A phenylalanine projecting from a loop is the most distinctive residue of this site on Spore-associated protein A from Streptosporangiales. Beside it run strands bearing tyrosines, serines and a histidine, bordered by loops with proline and alanine.

Target sequence: MSLRTKIQAGLTCAVITAATVMTAANPAAATGGTCGSGYNFLKSYPLKSVFSSSIPGELSIYYNSSTGKNCAITRAKAAWDGKAQNIYVSLSDGGSPAALDPPAGSSKNYRYYAGPVYKYLKGKCVYAIGYLEYGGISYSAHAYEVHCG

The starting design is a helical minibinder of 94 residues: DDDDELESLQKMLKKLKKEYGKLAKKAVKKYAPDVSDEKAKALVNYFNVEFNRDVDYFLEARPKSMSLKEIEKEIRKIGKKQLKKFIKNLKKLQ

The predicted pose of the binder on its target:
């Protein structure tokens, strides 16, 4: 109870939000925002809009040579964490169906990242979309016919 | 058979994506004629991403019994809506 007032009442935010944020906010630590073991990073694509110069996020693509699967994640950058809305990722071989997050029919409003999503793409090219909204503007990346092999 | 239906769906999707891409190009020339060729390409790509995202969501959510004719009709509704939104955004660049 008195520990909770440290957040509101004083300099004794006991975990010291700044200290915890500095330790916990290291960019490598997005829980649930990883592809898991065996996935090696290939490339990130900046989320851009022609209606703004901001770059609030990125689409990241990974590959697991043991399974032949690609993985994709769309992430807001740290300055946009919790401010970005409707974060989305898709991954396909250029056809249908795509692996999607959020899935069709979902009402979820992702504010930090979308994915991971997976698709077996060994010997095929990758098609992926990363997307988010901020300030009423849509920002996206479209990896088209990449990482073939 | 199921393979023939899938092939027909994929062919229809290619056709519609190409058609709406051309309409987006025409919209850029009409409503933002002074943008560079590089920016015009980026604007059309922006439209293509928005359109493809909505089509993907529709295809995943649709009733399995929906006919190819009904699927085309719904995708054209999506394309019209996205093109209207895109034109509104193009006018803001002026």
């Amino acid at each position: 109870m008195s520990l909770r007032t440290k957040i509101q009442a004083g300099l004794t935010c006991a975990v010291i939000t700044a200290a915890t944020v500095m330790t916990a906010a290291n960019p490598a630590a997005a829980t649930g925002g990883t592809c898991g073991s065996g996935y090696n990073f290939l490339k990130s694509y900046p989320l851009k809009s022609v209606f703004s110069s901001s770059i609030p996020g990125e689409l990241s693509i990974y590959y697991n040579s043991s399974t032949g699967k690609n993985c994709a994640i769309t992430r807001a950058k740290a300055a946009w964490d919790g401010k970005a809305q409707n974060i989305y990722v898709s991954l396909s071989d250029g056809g249908s169906p795509a692996a999607l997050d959020p899935p069709a029919g979902s009402s979820k409003n992702y504010r930090y990242y979308a994915g991971p999503v997976y698709k077996y793409l060994k010997g095929k090219c990758v098609y992926a979309i990363g997307y988010l909204e901020y300030g009423g503007i849509s920002y996206s990346a479209h990896a088209y016919e990449v990482h073939c092999g | 058979d199921d393979d023939d239906e899938l092939e027909s769906l994929q062919k229809m999707l290619k056709k519609l994506k190409k058609e709406y891409g051309k309409l987006a190009k025409k919209a850029v020339k009409k409503y933002a004629p002074d943008v560079s060729d590089e920016k015009a390409k980026a604007l059309v790509n922006y439209f293509n991403v928005e359109f493809n995202r909505d089509v993907d969501y529709f295809l995943e959510a649709r009733p399995k019994s929906m006919s190819l004719k009904e699927i085309e009709k719904e995708i054209r509704k999506i394309g019209k809506k996205q093109l209207k939104k895109f034109i509104k955004n193009l006018k803001k660049l002026q």

All structures and effects described here come from computation, not from experiment. The binder's second helix lies across the site, from L43 and Y46 at the target's V50 and F51 to Y57 and E60 near its A104. From the third helix, N89 and L93 also meet F51. Each step alters the reference, meaning the best design so far.

## Step 1: L43F, D56E and Q82R

With L43F, D56E and Q82R, the design is likely a better binder than the start. The larger F43 keeps the leucine's contact with target V50 and also reaches F51. R82 hydrogen-bonds to target Y131 and S138, where glutamine had no lasting partner. D56 only grazed the surface around target Y88, and E56 has no stable contact yet. The binder also shifts, so credit cannot be assigned to one substitution. All three are carried forward.

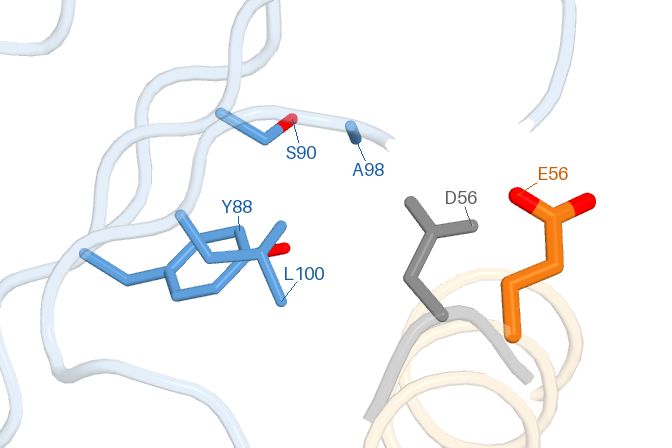
D56E near target Y88, S90, A98 and L100, with the old side chain gray, the new one orange and the target's residues blue. Here and below, any dashes link polar atoms that lie close in one sampled model; some don't hold up in repeat predictions, and the text doesn't count them.

## Step 2: V49I

V49I is predicted to enhance affinity for the target. Both side chains rest against target H142, and isoleucine's extra carbon may cover the ring more fully. Binder E56 also begins to touch target A98. This design becomes the reference.

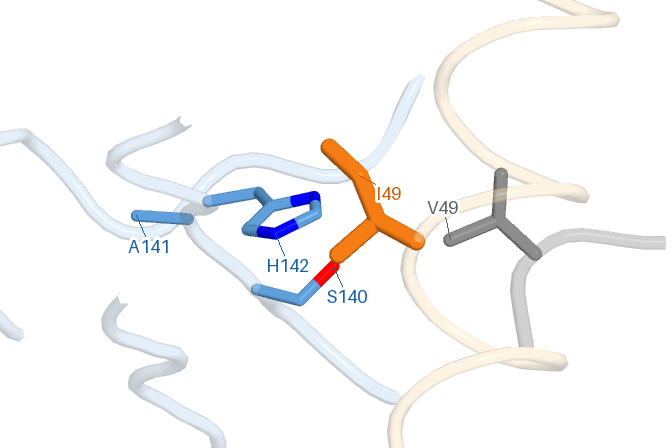
V49I beside target S140, A141 and H142.

## Step 3: E60W

Carrying E60W, the binder forms a predicted interaction far weaker than that of the reference. The glutamate hydrogen-bonds to target S96 and the backbone of A98 while lying against P97, A98 and L100. Tryptophan is bulky and cannot accept those bonds, which may explain why no reliable complex emerges. E60 stays.

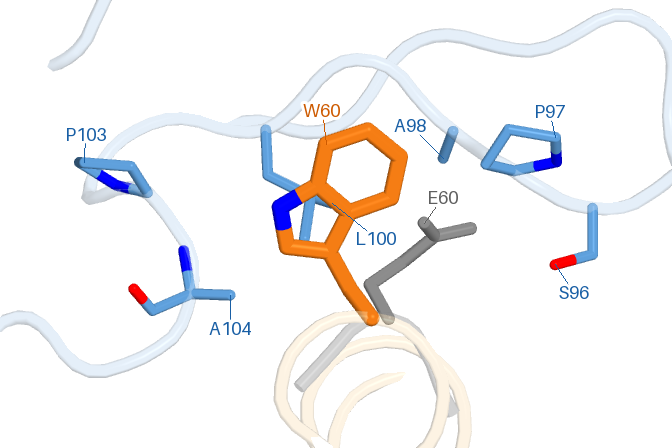
E60W at target S96, P97, A98 and L100.

## Step 4: E50A and L90N

E50A with L90N likely means much worse binding, and the binder cannot be placed with confidence. Its E50 hydrogen-bonds to target S138 and S140, while its L90 sits against target F51. Alanine cannot form those bonds, and asparagine is a polar neighbour for an aromatic ring. Either could be responsible, and neither is kept.

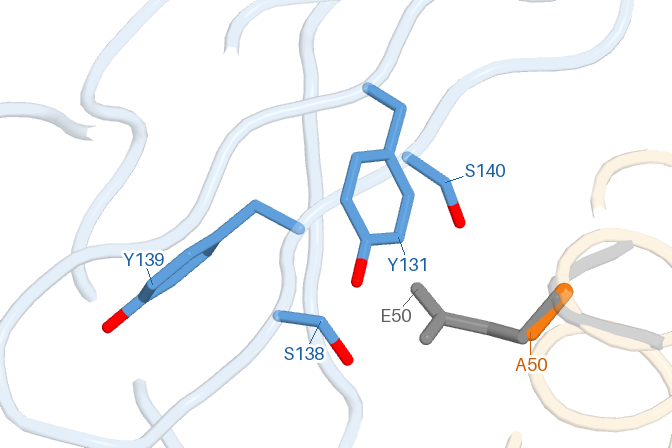
E50A near target Y131, S138 and S140, with the variant laid onto the earlier pose.

## Step 5: Y57I and A61G

Y57I and A61G likely make a better binder than the reference. Y57 touched target Y88, L100 and A104 and bonded to the backbone of P103, G105 and S106; isoleucine retains only Y88. Glycine all but gives up alanine's contact with A104, and binder R82 loses its hydrogen bonds. These losses do not explain the gain, though smaller residues may let the helix settle, since binder E56 now reaches target L100. Both substitutions join the reference.

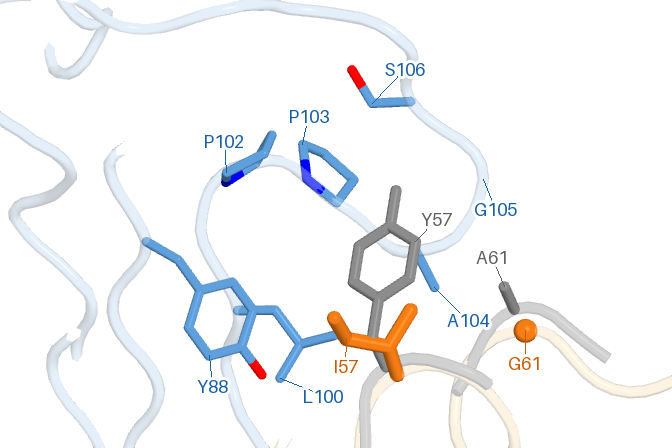
Y57I and A61G beside target Y88, L100 and the stretch from P102 to S106.

## Step 6: Y46H and E60A

Together, Y46H and E60A are predicted to reduce affinity sharply. Histidine still meets target V50 and F51 but loses the tyrosine's contact with S49 and its hydrogen bonds to S138. A60 touches only target L100, without the glutamate's bonds. Both ends of the helix lose polar contacts at once, so the cause is ambiguous. The pair is discarded.

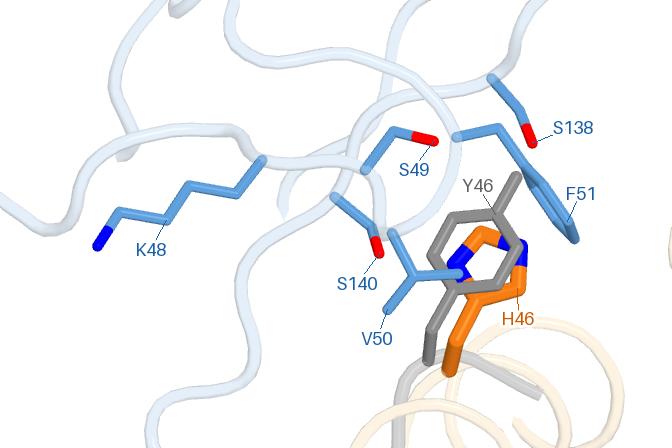
Y46H among target S49, V50, F51 and S138.

## Step 7: E60A

With E60A alone, the modelled interaction is far weaker than the reference's. Alanine merely brushes target L100 and A104, the bonds to S96 and A98 vanish, and binder E56 loses contact with A98 and L100. In this design, the glutamate appears to hold its end of the helix against the loop, and it is retained.

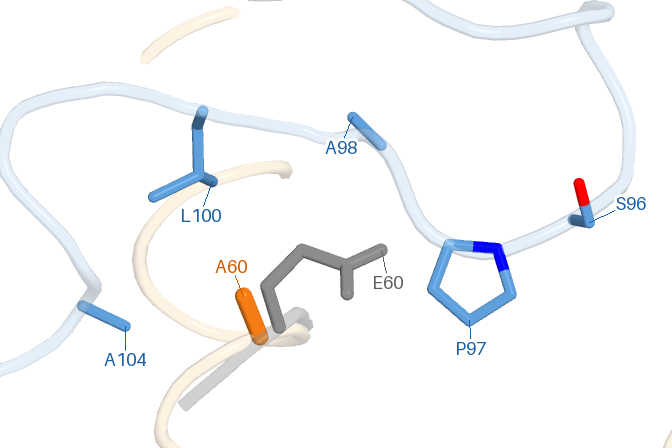
E60A beside target S96, P97, A98, L100 and A104.

## Step 8: Y46L and E60R

Much worse binding is expected for Y46L with E60R, and no dependable arrangement is found. Leucine lacks the hydroxyl with which Y46 bonds to target S138. Arginine donates hydrogen bonds where E60 accepts them, probably a mismatch for target S96 and A98. Their effects cannot be separated, and the reference stands.

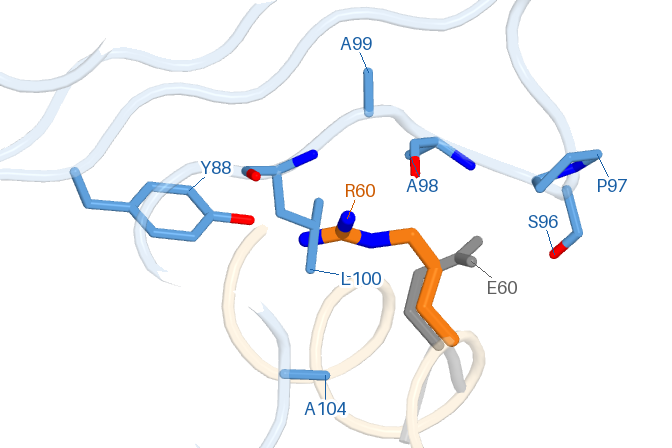
E60R near target S96, P97, A98 and L100, with the variant laid onto the earlier pose.

## Step 9: R53F, E56F and L93V

The design with R53F, E56F and L93V is likely a poorer binder than the reference. F53 keeps the arginine's contacts with target Y88, I129 and Y131, and V93 still meets F51. The clearest change is at binder position 56: glutamate by now hydrogen-bonds to target Y88 and S90, whereas phenylalanine hardly engages the surface. That loss plausibly contributes, and the regained bonds of binder R82 do not rescue the design. None of the three is kept.

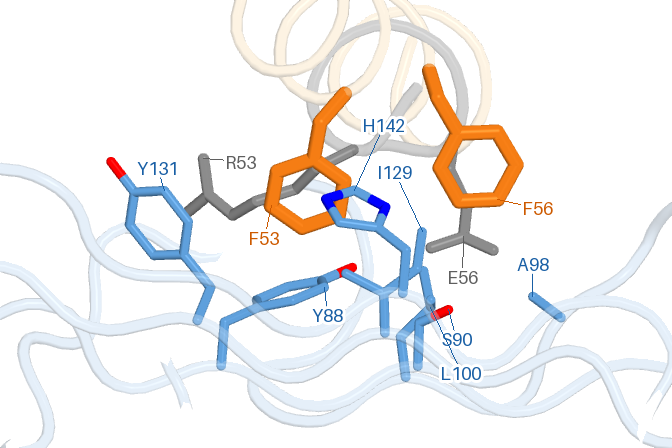
R53F and E56F facing target Y88, S90, A98, L100, I129 and Y131.

## Step 10: N89S

N89S is predicted to lower affinity. Serine, like asparagine, touches target F51, but binder Y46 and E50 each lose a hydrogen bond to target S138. The shorter side chain may support the neighbouring helix less well. N89 remains.

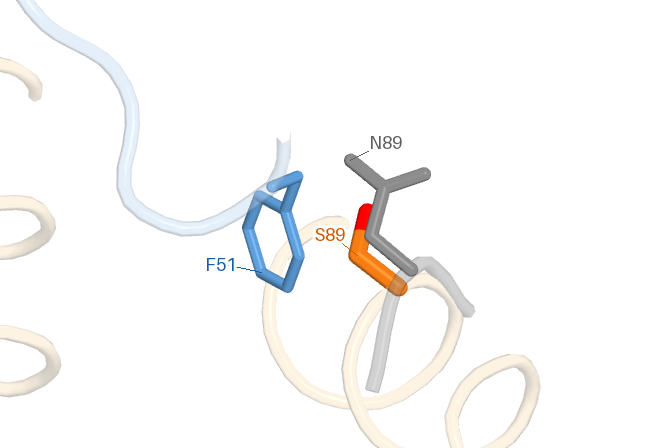
N89S against target F51.

## Step 11: E50S, I57L and E60Y

Carrying E50S, I57L and E60Y, the binder has a far weaker predicted interaction than the reference. Serine seems too short for the glutamate's bonds to target S138 and S140. L57 keeps the contact with Y88, while Y60 leaves the S96 loop for A104. The binder shifts, and its R82 gains a salt bridge to target E133, apparently too little compensation. The set is dropped.

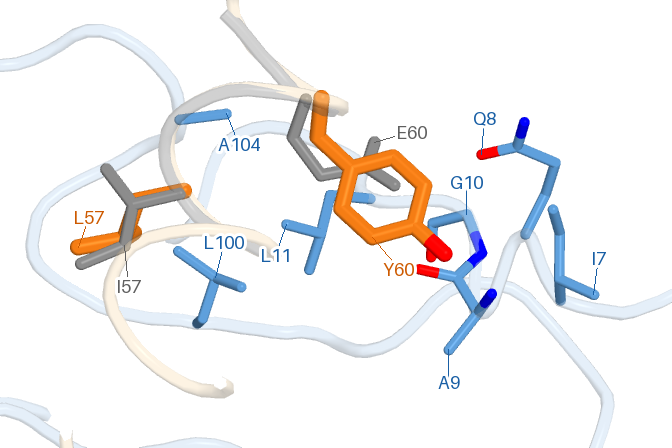
E60Y and I57L with target residues including L100 and A104, the old binder laid onto the new pose.

## Step 12: I49V and E56F

For I49V with E56F, the likely result is worse binding. Valine still touches target H142 but undoes the substitution favored in step 2. F56 rests on target A98 and again forfeits the bonds to Y88 and S90. Both may contribute, despite a new salt bridge from binder K85 to target E133. The reference is unchanged.

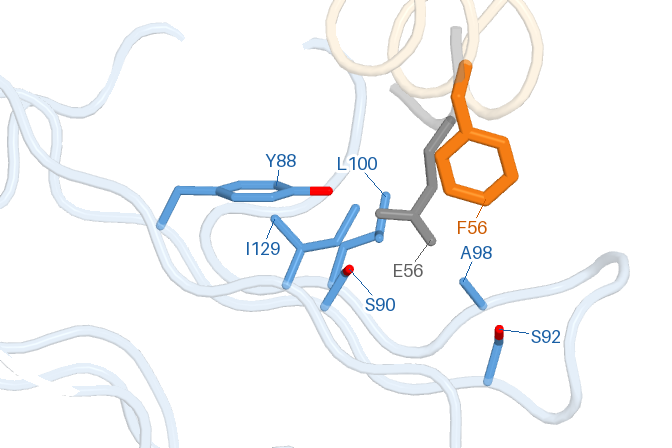
E56F near target Y88, S90, A98 and L100.

## Step 13: F43M and G61S

F43M and G61S likely leave the binder on par with the reference. Methionine keeps target V50 but loses F51, and serine makes firmer contact with target A104 than glycine does. The effects may be small or may cancel. Neither substitution is adopted.

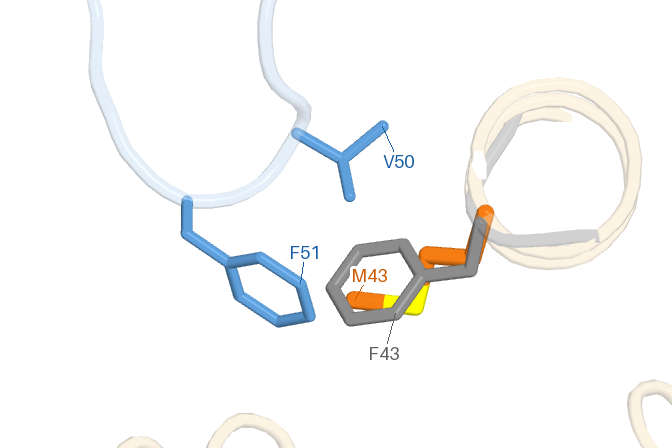
F43M beside target V50 and F51.

## Step 14: E50D and N52Q

E50D with N52Q is predicted to increase affinity. Aspartate keeps the hydrogen bond to target S138 but gives up S140 and Y131. The longer Q52 settles on target I129, which asparagine scarcely reached. Binder Y46 also packs against S138, and R82 bonds to Y131 again. The pair is carried forward, though its individual contributions are unresolved.

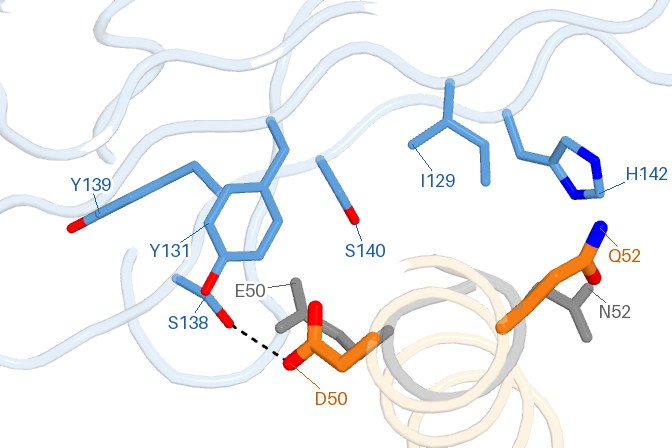
E50D and N52Q over target I129, Y131, S138, S140 and H142.

## Step 15: D34N and E60A

With D34N and E60A, the modelled interaction roughly matches that of the reference. Binder position 34 lies in a loop and has no persistent target contact in either form. A60 again loses the bonds to target S96 and A98, yet without the penalty of step 7. The contacts do not explain this; the substitutions of step 14 may reduce reliance on E60, or D34N may compensate. The reference is retained.

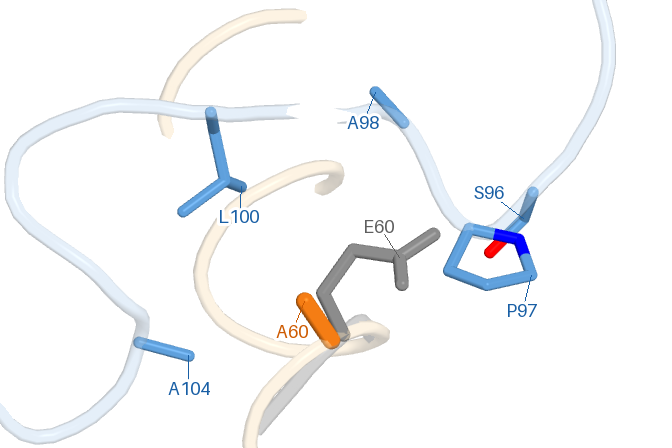
E60A near target S96, P97, A98, L100 and A104.

## What the target asks of a binder

The best design is that of step 14, which combines L43F, V49I, E50D, N52Q, D56E, Y57I, A61G and Q82R. It is predicted to bind far better than the start, through a confidently modelled interface.

Final sequence: DDDDELESLQKMLKKLKKEYGKLAKKAVKKYAPDVSDEKAKAFVNYFNIDFQRDVEIFLEGRPKSMSLKEIEKEIRKIGKKRLKKFIKNLKKLQ

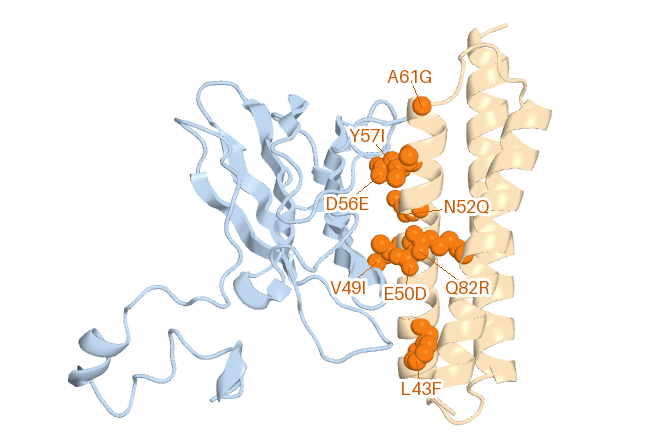
The final complex, with the target pale blue, the binder pale orange and side chains that differ from the start as orange spheres.

The predictions favor enclosing target F51 with the binder's F43, Y46, F86, N89, L90 and L93, a mostly nonpolar group in which Y46 also bonds to target S138. Across the strands, they favor isoleucine at binder position 49 against H142, with Q52, R53 and a compact I57 covering the target's I129, Y131 and Y88.

The favored designs also carry acidic side chains facing the target's hydroxyl and backbone groups: position 50 toward S138, position 56 toward Y88 and S90, and position 60 toward S96 and A98. The need for E60 depends on the rest of the binder.

The predictions argue against tryptophan at binder position 60 and serine at 89. More tentatively, since these appear only in combinations, they disfavor replacing Y46, alanine or serine at 50, phenylalanine at 56, arginine or tyrosine at 60, and asparagine at 90.